The target is a DUF192 domain-containing protein from Bacillus.

Target sequence: MKLLNTANGIVVAERITNAHSFFSRLKGLMFTRAFPAGSALHIQPCRSIHTFFMNYAIDVVFVDSHFEVVAVLENMQPKRVSKVYSEAASAIELPAGTIERTGINPGMILTRIRRGGNDL

Starting minibinder sequence: DPDFANDLEFFHALMALVAKNGGKPASMRYRVSKKDVADMKRVAKLMGGTLTFDPKTNKFKMSLPPKLAKDFAEAWDEANQ

The predicted pose of the binder on its target:
């Protein structure tokens, strides 16, 4: 699955990893050394995140149940906690700089699309 | 007992309570599955802390390392200003 910004057609991530189990949502990116380029971690349900046990910054996009952007956190540093975003259904964690590169803002709609096969 | 929108928010609220207690044991009630209890215990252990659960009362008791508790409490207070 790719993640797309429908407002401008820009690919936000080439790969989406889902964190739907309780353990994966609790652990998130803890104890990882880097966020792979072109990747996203989709944490559902989730209305707040933290960056403890990480040594790199990330971008975070909170979306509602329709994948409409509720809030964005650019370049969230390690050892931080976000507030609870009451309108969020889930969070999408991205490499730092992704929000600026892809023009994601509140009110925009993101969509998940099947990754292209080799050639269709 | 507080109502939480989901299990992740409960766990983070318990972490905040323990953190404000300097990492010393603090308790909170929440109803979860046995699998989720095991997962919560695993994450607490990975953080250097402990988590216990009493199924008769649905009471969780957590402790965290004092340095982590101090850092988390500071971050939590900044997020909720």
């Amino acid at each position: 699955m790719k993640l797309l910004n429908t407002a401008n057609g820009i690919v936000v991530a080439e790969r989406i990893t889902n964190a739907h189990s309780f353990f994966s949502r609790l652990k998130g990116l803890m104890f990882t050394r880097a966020f792979p380029a072109g990747s996203a971690l989709h944490i559902q349900p989730c209305r707040s995140i933290h960056t403890f046990f990480m040594n790199y910054a990330i971008d975070v996009v909170f979306v509602d149940s329709h994948f409409e952007v509720v809030a964005v956190l650019e370049n969230m540093q390690p050892k931080r906690v976000s507030k609870v975003y009451s309108e969020a259904a889930s969070a999408i964690e991205l490499p730092a700089g992704t929000i600026e590169r892809t023009g994601i803002n509140p009110g925009m709609i993101l969509t998940r699309i099947r990754r292209g096969g080799n050639d269709l | 007992d507080p109502d939480f929108a989901n299990d992740l928010e409960f766990f983070h609220a318990l972490m905040a309570l323990v953190a404000k207690n300097g990492g010393k044991p603090a308790s909170m009630r929440y109803r979860v599955s046995k699998k989720d209890v095991a997962d919560m215990k695993r994450v607490a252990k990975l953080m250097g802390g402990t988590l216990t659960f009493d199924p008769k009362t649905n009471k969780f008791k957590m402790s965290l390392p004092p340095k982590l508790a101090k850092d988390f409490a500071e971050a939590w207070d900044e997020a909720n200003q």

Every verdict on binding here comes from a predicted score for the interface, and the structures too are computed rather than measured.

The first candidate carries F72V, in the binder's third helix, and is inferior to the starting design by the score. Binder Phe72 lies against target Phe52 and Val81, whereas valine reaches only Phe52. Nearby, binder Ala75 also loses touch with target Val81. Both side chains are hydrophobic, so the likely problem is reach: the ring spans a patch that valine cannot cover. The starting sequence remains the working design.

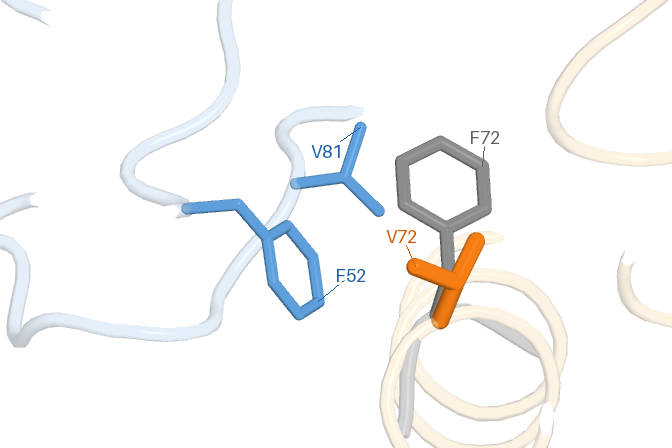
F72V beside target Phe52 and Val81, with the old side chain in gray, the new one in orange and target residues in blue. These views use one predicted model apiece and draw its polar contacts as dashes; a bond that most other predictions lack is treated as absent in the text.

The swap E9K reverses a charge in the first helix, and the calculation disfavors it. Binder Glu9 forms a salt bridge with target Arg47, while lysine, positive like the arginine, finds no lasting partner. A hydrogen bond appears elsewhere, from binder Asp39 to the backbone of target Phe23, but apparently does not make up for the lost charge pair. Glu9 stays.

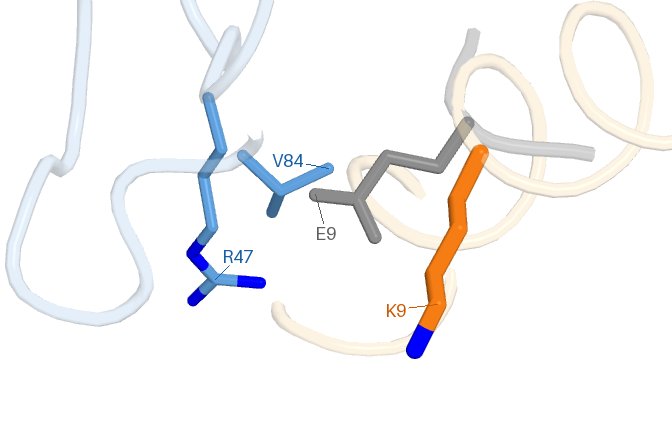
E9K with target Arg47 and Val84.

With E78D, in the third helix, the score is essentially unchanged. Aspartate is a methylene shorter than glutamate, yet it preserves the salt bridge to target Arg80 and also rests against that residue. Either acid seems able to serve here, and the working design retains Glu78.

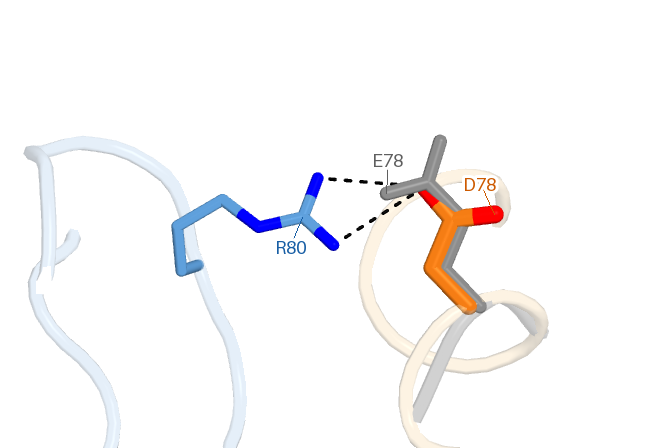
E78D next to target Arg80.

D7E lengthens an acid in the first helix and comes out level with the working design. Both aspartate and glutamate touch target Phe22 and pair with the positive charge of target Arg25. The extra length brings no new partner, and the swap is not carried forward.

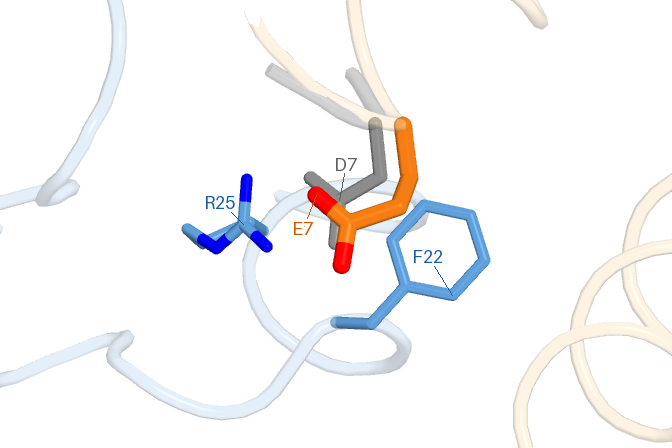
D7E with target Phe22 and Arg25.

The next candidate, A75G in the third helix, is disfavored by the calculation. Binder Ala75 nestles among target Phe52, Arg80 and Val81; without its methyl group, only a faint contact with Val81 remains. The salt bridge from binder Glu78 to target Arg80 disappears as well. Alanine probably fills a small space at the interface, and glycine's flexibility may also loosen the helix. Ala75 is kept.

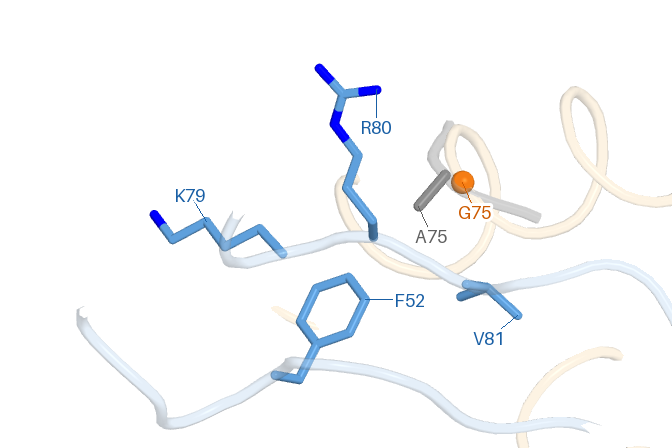
A75G among target Phe52, Lys79, Arg80 and Val81.

M40W, in the second helix, is neither favored nor disfavored. Tryptophan leans on target Phe22 just as methionine does, so the added bulk reaches nothing new. Binder Leu46 loses target Phe23, and binder Glu78 loses its bridge to target Arg80. Since that bridge can vanish at no net cost, its loss alone may not explain the A75G result. The working design keeps Met40.

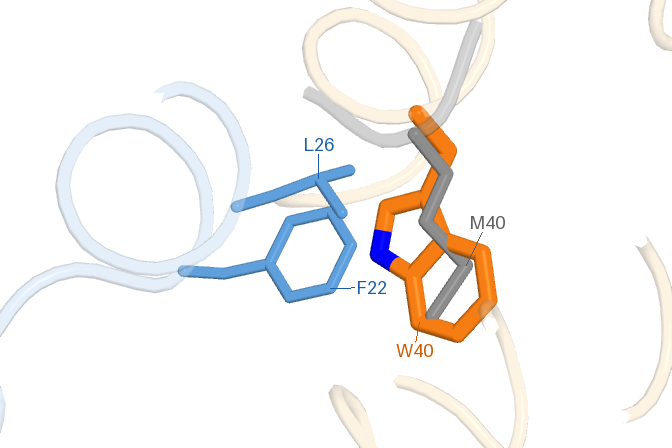
M40W near target Phe22 and Leu26.

V43G removes a side chain from the second helix, and this candidate is superior by the score. Binder Val43 presses on target Phe23 and Leu26, which glycine only grazes. The gains appear elsewhere: binder Leu46 now reaches target Lys27 and Met30, and binder Asn6 meets target Pro45. One plausible reading is that valine, branched right beside the backbone, keeps the helix from settling against the target. Gly43 enters the working design.

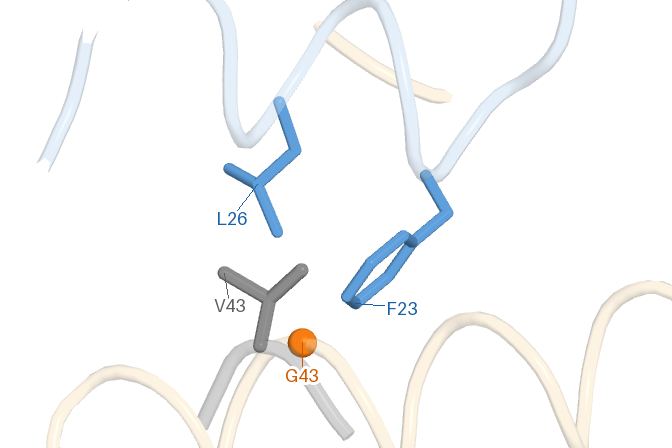
V43G facing target Phe23 and Leu26.

Against this updated design, L8I in the first helix is inferior by the score. Binder Leu8 contacts target Arg25 and Leu26; isoleucine keeps both and adds target Phe22, while binder Asn6 parts from target Pro45. These contacts do not clearly explain the decline. Moving the branch closer to the backbone may suit the helix or the local fit less well. Leu8 stays.

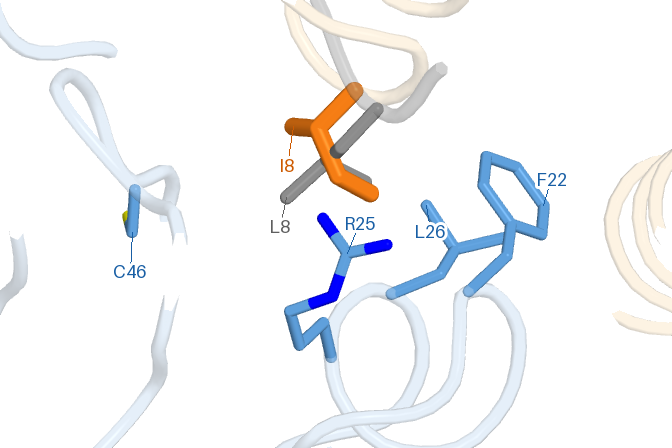
L8I with target Phe22, Arg25, Leu26 and Cys46.

The calculation is indifferent to L68M, a swap in the third helix. Methionine covers target Phe52 and Phe53 as leucine does, suggesting that this aromatic patch accepts either hydrophobic chain. Elsewhere, target His50 trades its contact with binder His12 for one with binder Met47. Leu68 remains in the working design.

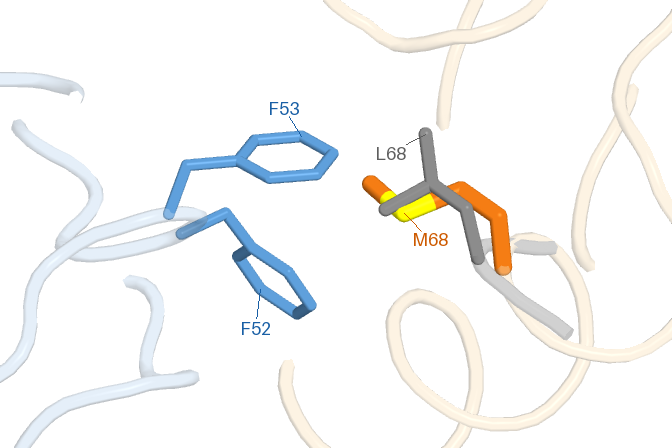
L68M against target Phe52 and Phe53.

D71E, also in the third helix, leaves the score about where it was. Binder Asp71 touches target Phe52 and forms a salt bridge with target Lys79. Glutamate does the same and also lies along the lysine, while binder Lys67 is no longer close to that like charge. These changes look helpful on paper but bring no predicted advantage, so Asp71 is retained.

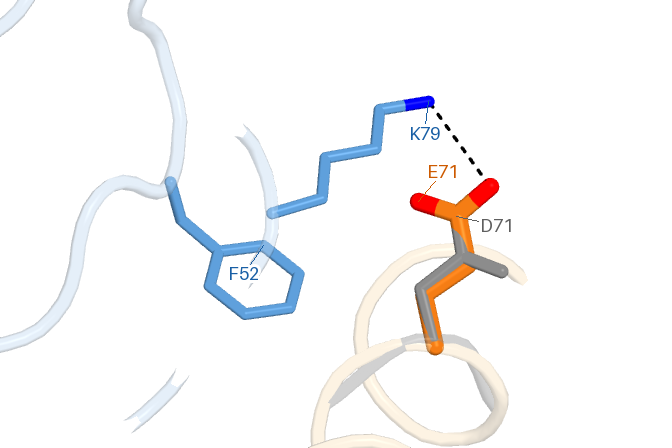
D71E beside target Phe52 and Lys79.

D7E returns, now on the design containing Gly43, and this time the calculation disfavors it. Either acid still touches target Phe22 and bridges to target Arg25, so the contacts offer no explanation. Perhaps the interface with Gly43 has less room for a longer chain here. A swap that is neutral in one background need not be neutral in another, and Asp7 stays.

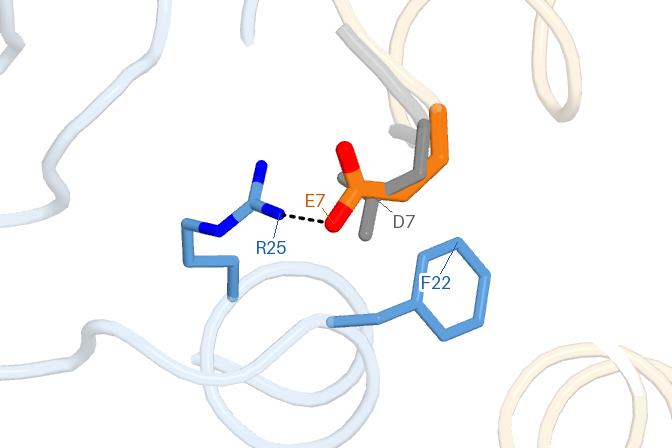
D7E alongside target Phe22 and Arg25.

H12Y places a larger aromatic ring on the first helix and is favored by the calculation. Binder His12 contacts target His50, whereas tyrosine lies against both His50 and target Ser48. The broader coverage of this target loop is the likely benefit. It comes even though binder Asn6 loses target Pro45, and binder Ala75 and Ala79 draw away from target Val81. The working design now carries Tyr12 together with Gly43.

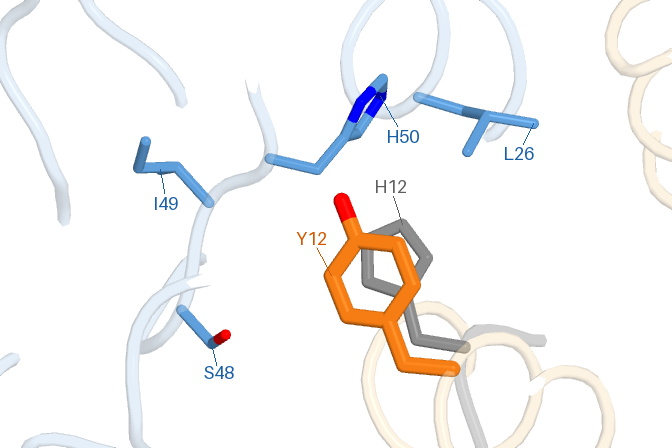
H12Y with target Leu26, Ser48, Ile49 and His50.

At the neighboring position, F11L proves inferior by the score. Leucine touches the same target residues as binder Phe11, namely Phe22 and Leu26, so the identity of the partners does not account for the result. Other contacts shift in both directions, including a loss between binder Met47 and target Met30. The broad, flat ring may fill this hydrophobic space more completely, or brace the binder's helices. Phe11 is kept.

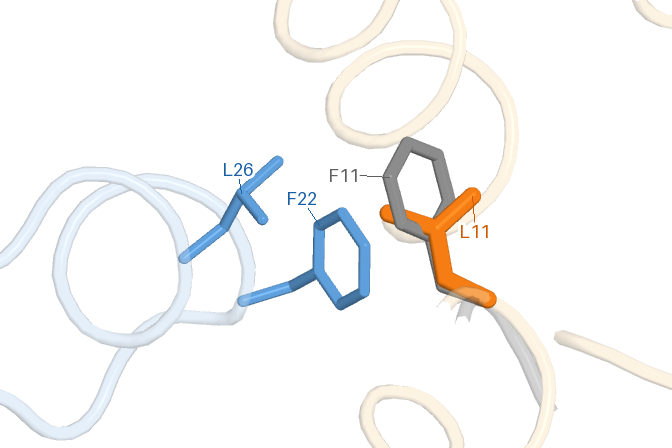
F11L against target Phe22 and Leu26.

The candidate with R42K, in the second helix, ties with the working design. Binder Arg42 rests on target Phe23 without forming a salt bridge to the target, and lysine does likewise. Both have a long stretch of carbon atoms ending in a positive charge, which presumably makes them interchangeable beside this ring. Arg42 remains.

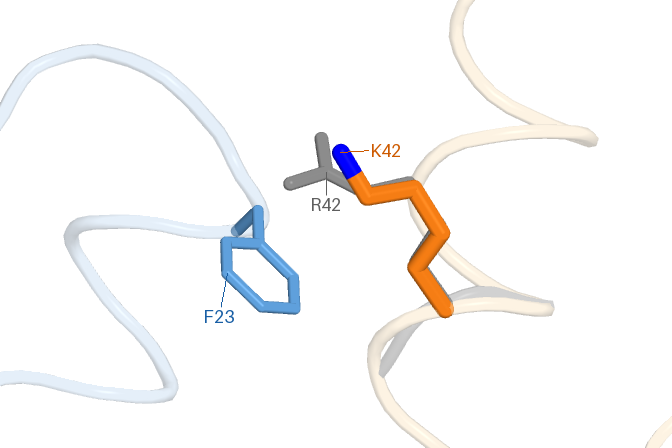
R42K next to target Phe23.

D39W replaces a small acid in the second helix with a bulky aromatic residue, yet the score hardly moves. Binder Asp39 touches target Phe22; tryptophan touches target Phe23 instead, and binder Asn6 regains target Pro45. Exchanging one ring for its neighbor appears to be an even trade, and the swap is not adopted.

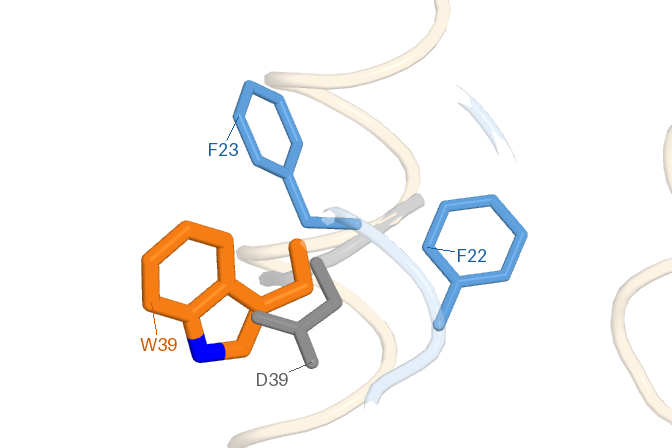
D39W with target Phe22 and Phe23.

G43M restores a side chain to the second helix and is on a par with the working design. Where glycine makes only glancing contact, methionine reaches target Phe23, Leu26, Lys27 and Met30. Binder Tyr12 gains target Leu26 and Ile49, but binder Leu46 gives up Lys27 and Met30, so gains and losses may cancel. This refines the lesson of V43G: the position need not be tiny, and valine's drawback is more likely its rigid, branched shape than its size. Gly43 stays.

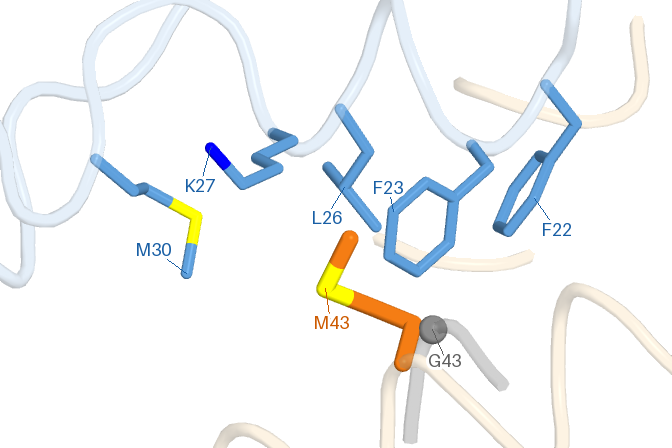
G43M among target Phe22, Phe23, Leu26, Lys27 and Met30.

N6D, in the loop before the first helix, makes no real difference to the score. Binder Asn6 only brushes target Arg25 and Pro45, while aspartate forms a salt bridge with Arg25. That arginine already pairs with binder Asp7, which may leave little for another acid to add. The working design keeps Asn6.

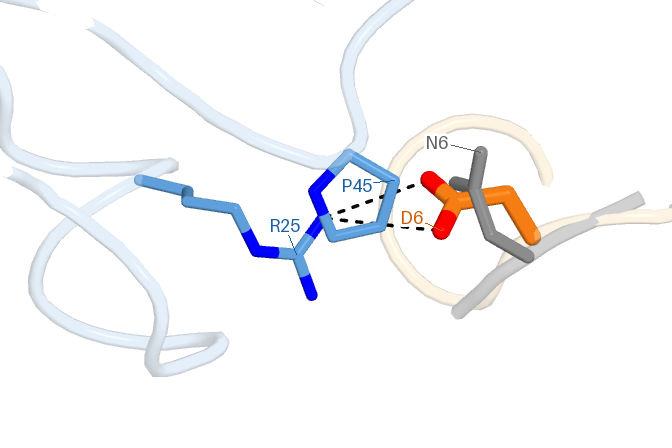
N6D near target Arg25 and Pro45.

D71S removes a charge from the third helix, and the calculation shows no preference. Serine loses the salt bridge to target Lys79 and scarcely reaches target Phe52. Binder Lys67 also ceases to sit near target Lys79, which could offset the loss by easing repulsion. With aspartate, glutamate and serine all faring alike, this position seems to contribute little on balance. Asp71 is left in place.

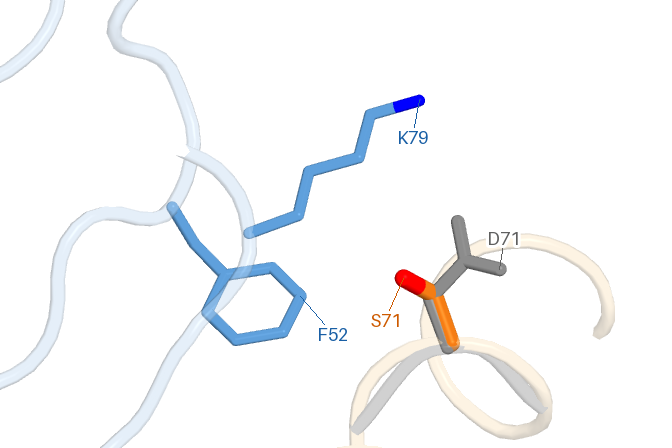
D71S beside target Phe52 and Lys79.

Y12Q, in the first helix, gives a candidate that is inferior by the score. Binder Tyr12 sits firmly against target Ser48 and His50, and glutamine merely skims them. Tyrosine is thus preferred to both histidine and glutamine, suggesting that a large ring matters more here than hydrogen-bonding ability alone. Tyr12 is retained.

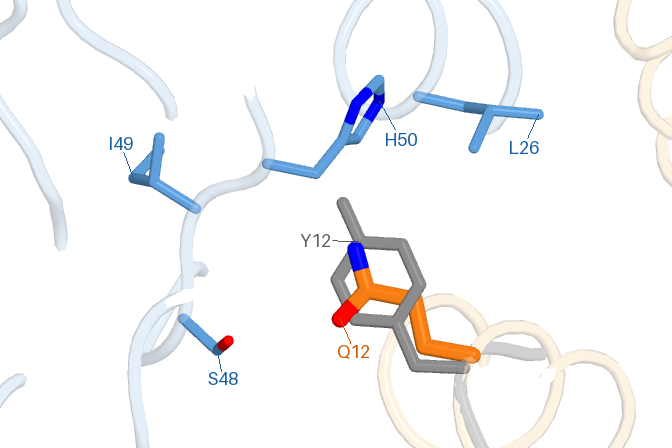
Y12Q with target Leu26, Ser48, Ile49 and His50.

The best design overall combines V43G and H12Y. It is far superior to the starting design by the score, and its interface is predicted with confidence.

Final sequence: DPDFANDLEFFYALMALVAKNGGKPASMRYRVSKKDVADMKRGAKLMGGTLTFDPKTNKFKMSLPPKLAKDFAEAWDEANQ

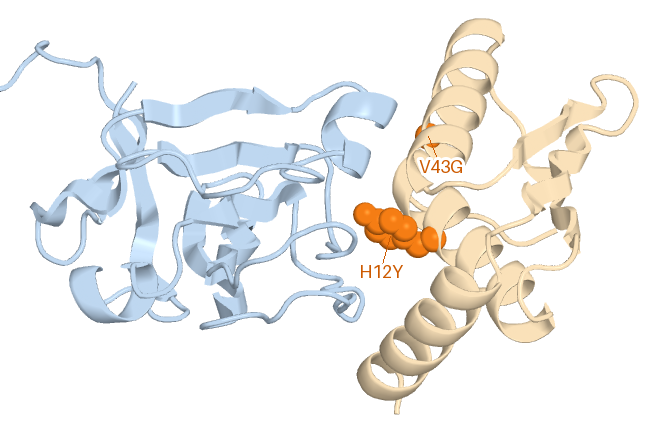
The whole final complex, with the target in pale blue, the binder in pale orange and the changes from the start, H12Y and V43G, as orange spheres.

For this target, the predictions favor a binder that covers two largely hydrophobic surfaces. One runs from target Phe22, Phe23 and Leu26 to Met30 and Phe31, and is met by binder Leu8, Phe11, Met40, Leu46 and Met47. The other comprises target Phe52, Phe53 and Val81, met chiefly by binder Leu68, Phe72, Ala75 and Trp76. Shape matters on both: the calculation prefers phenylalanine at binder positions 11 and 72, leucine at 8 and alanine at 75. It also favors tyrosine at binder position 12, against target Ser48 and His50, and glycine or flexible methionine at binder position 43.

Around these surfaces, binder acids face the target's positive residues. The clearest preference is for binder Glu9 over lysine opposite target Arg47. Aspartate is the safer choice at binder position 7, opposite target Arg25, and either acid serves at binder position 78, opposite target Arg80. Binder positions 6, 39, 40, 42, 68 and 71 tolerate the alternatives tried, with no predicted gain from added bulk or an extra salt bridge. What the predictions advise avoiding in the binder is replacing the rings at 11, 12 or 72 with smaller side chains, stripping the methyl group from 75, placing a positive charge at 9, or branching the side chain next to the backbone at 8 or 43.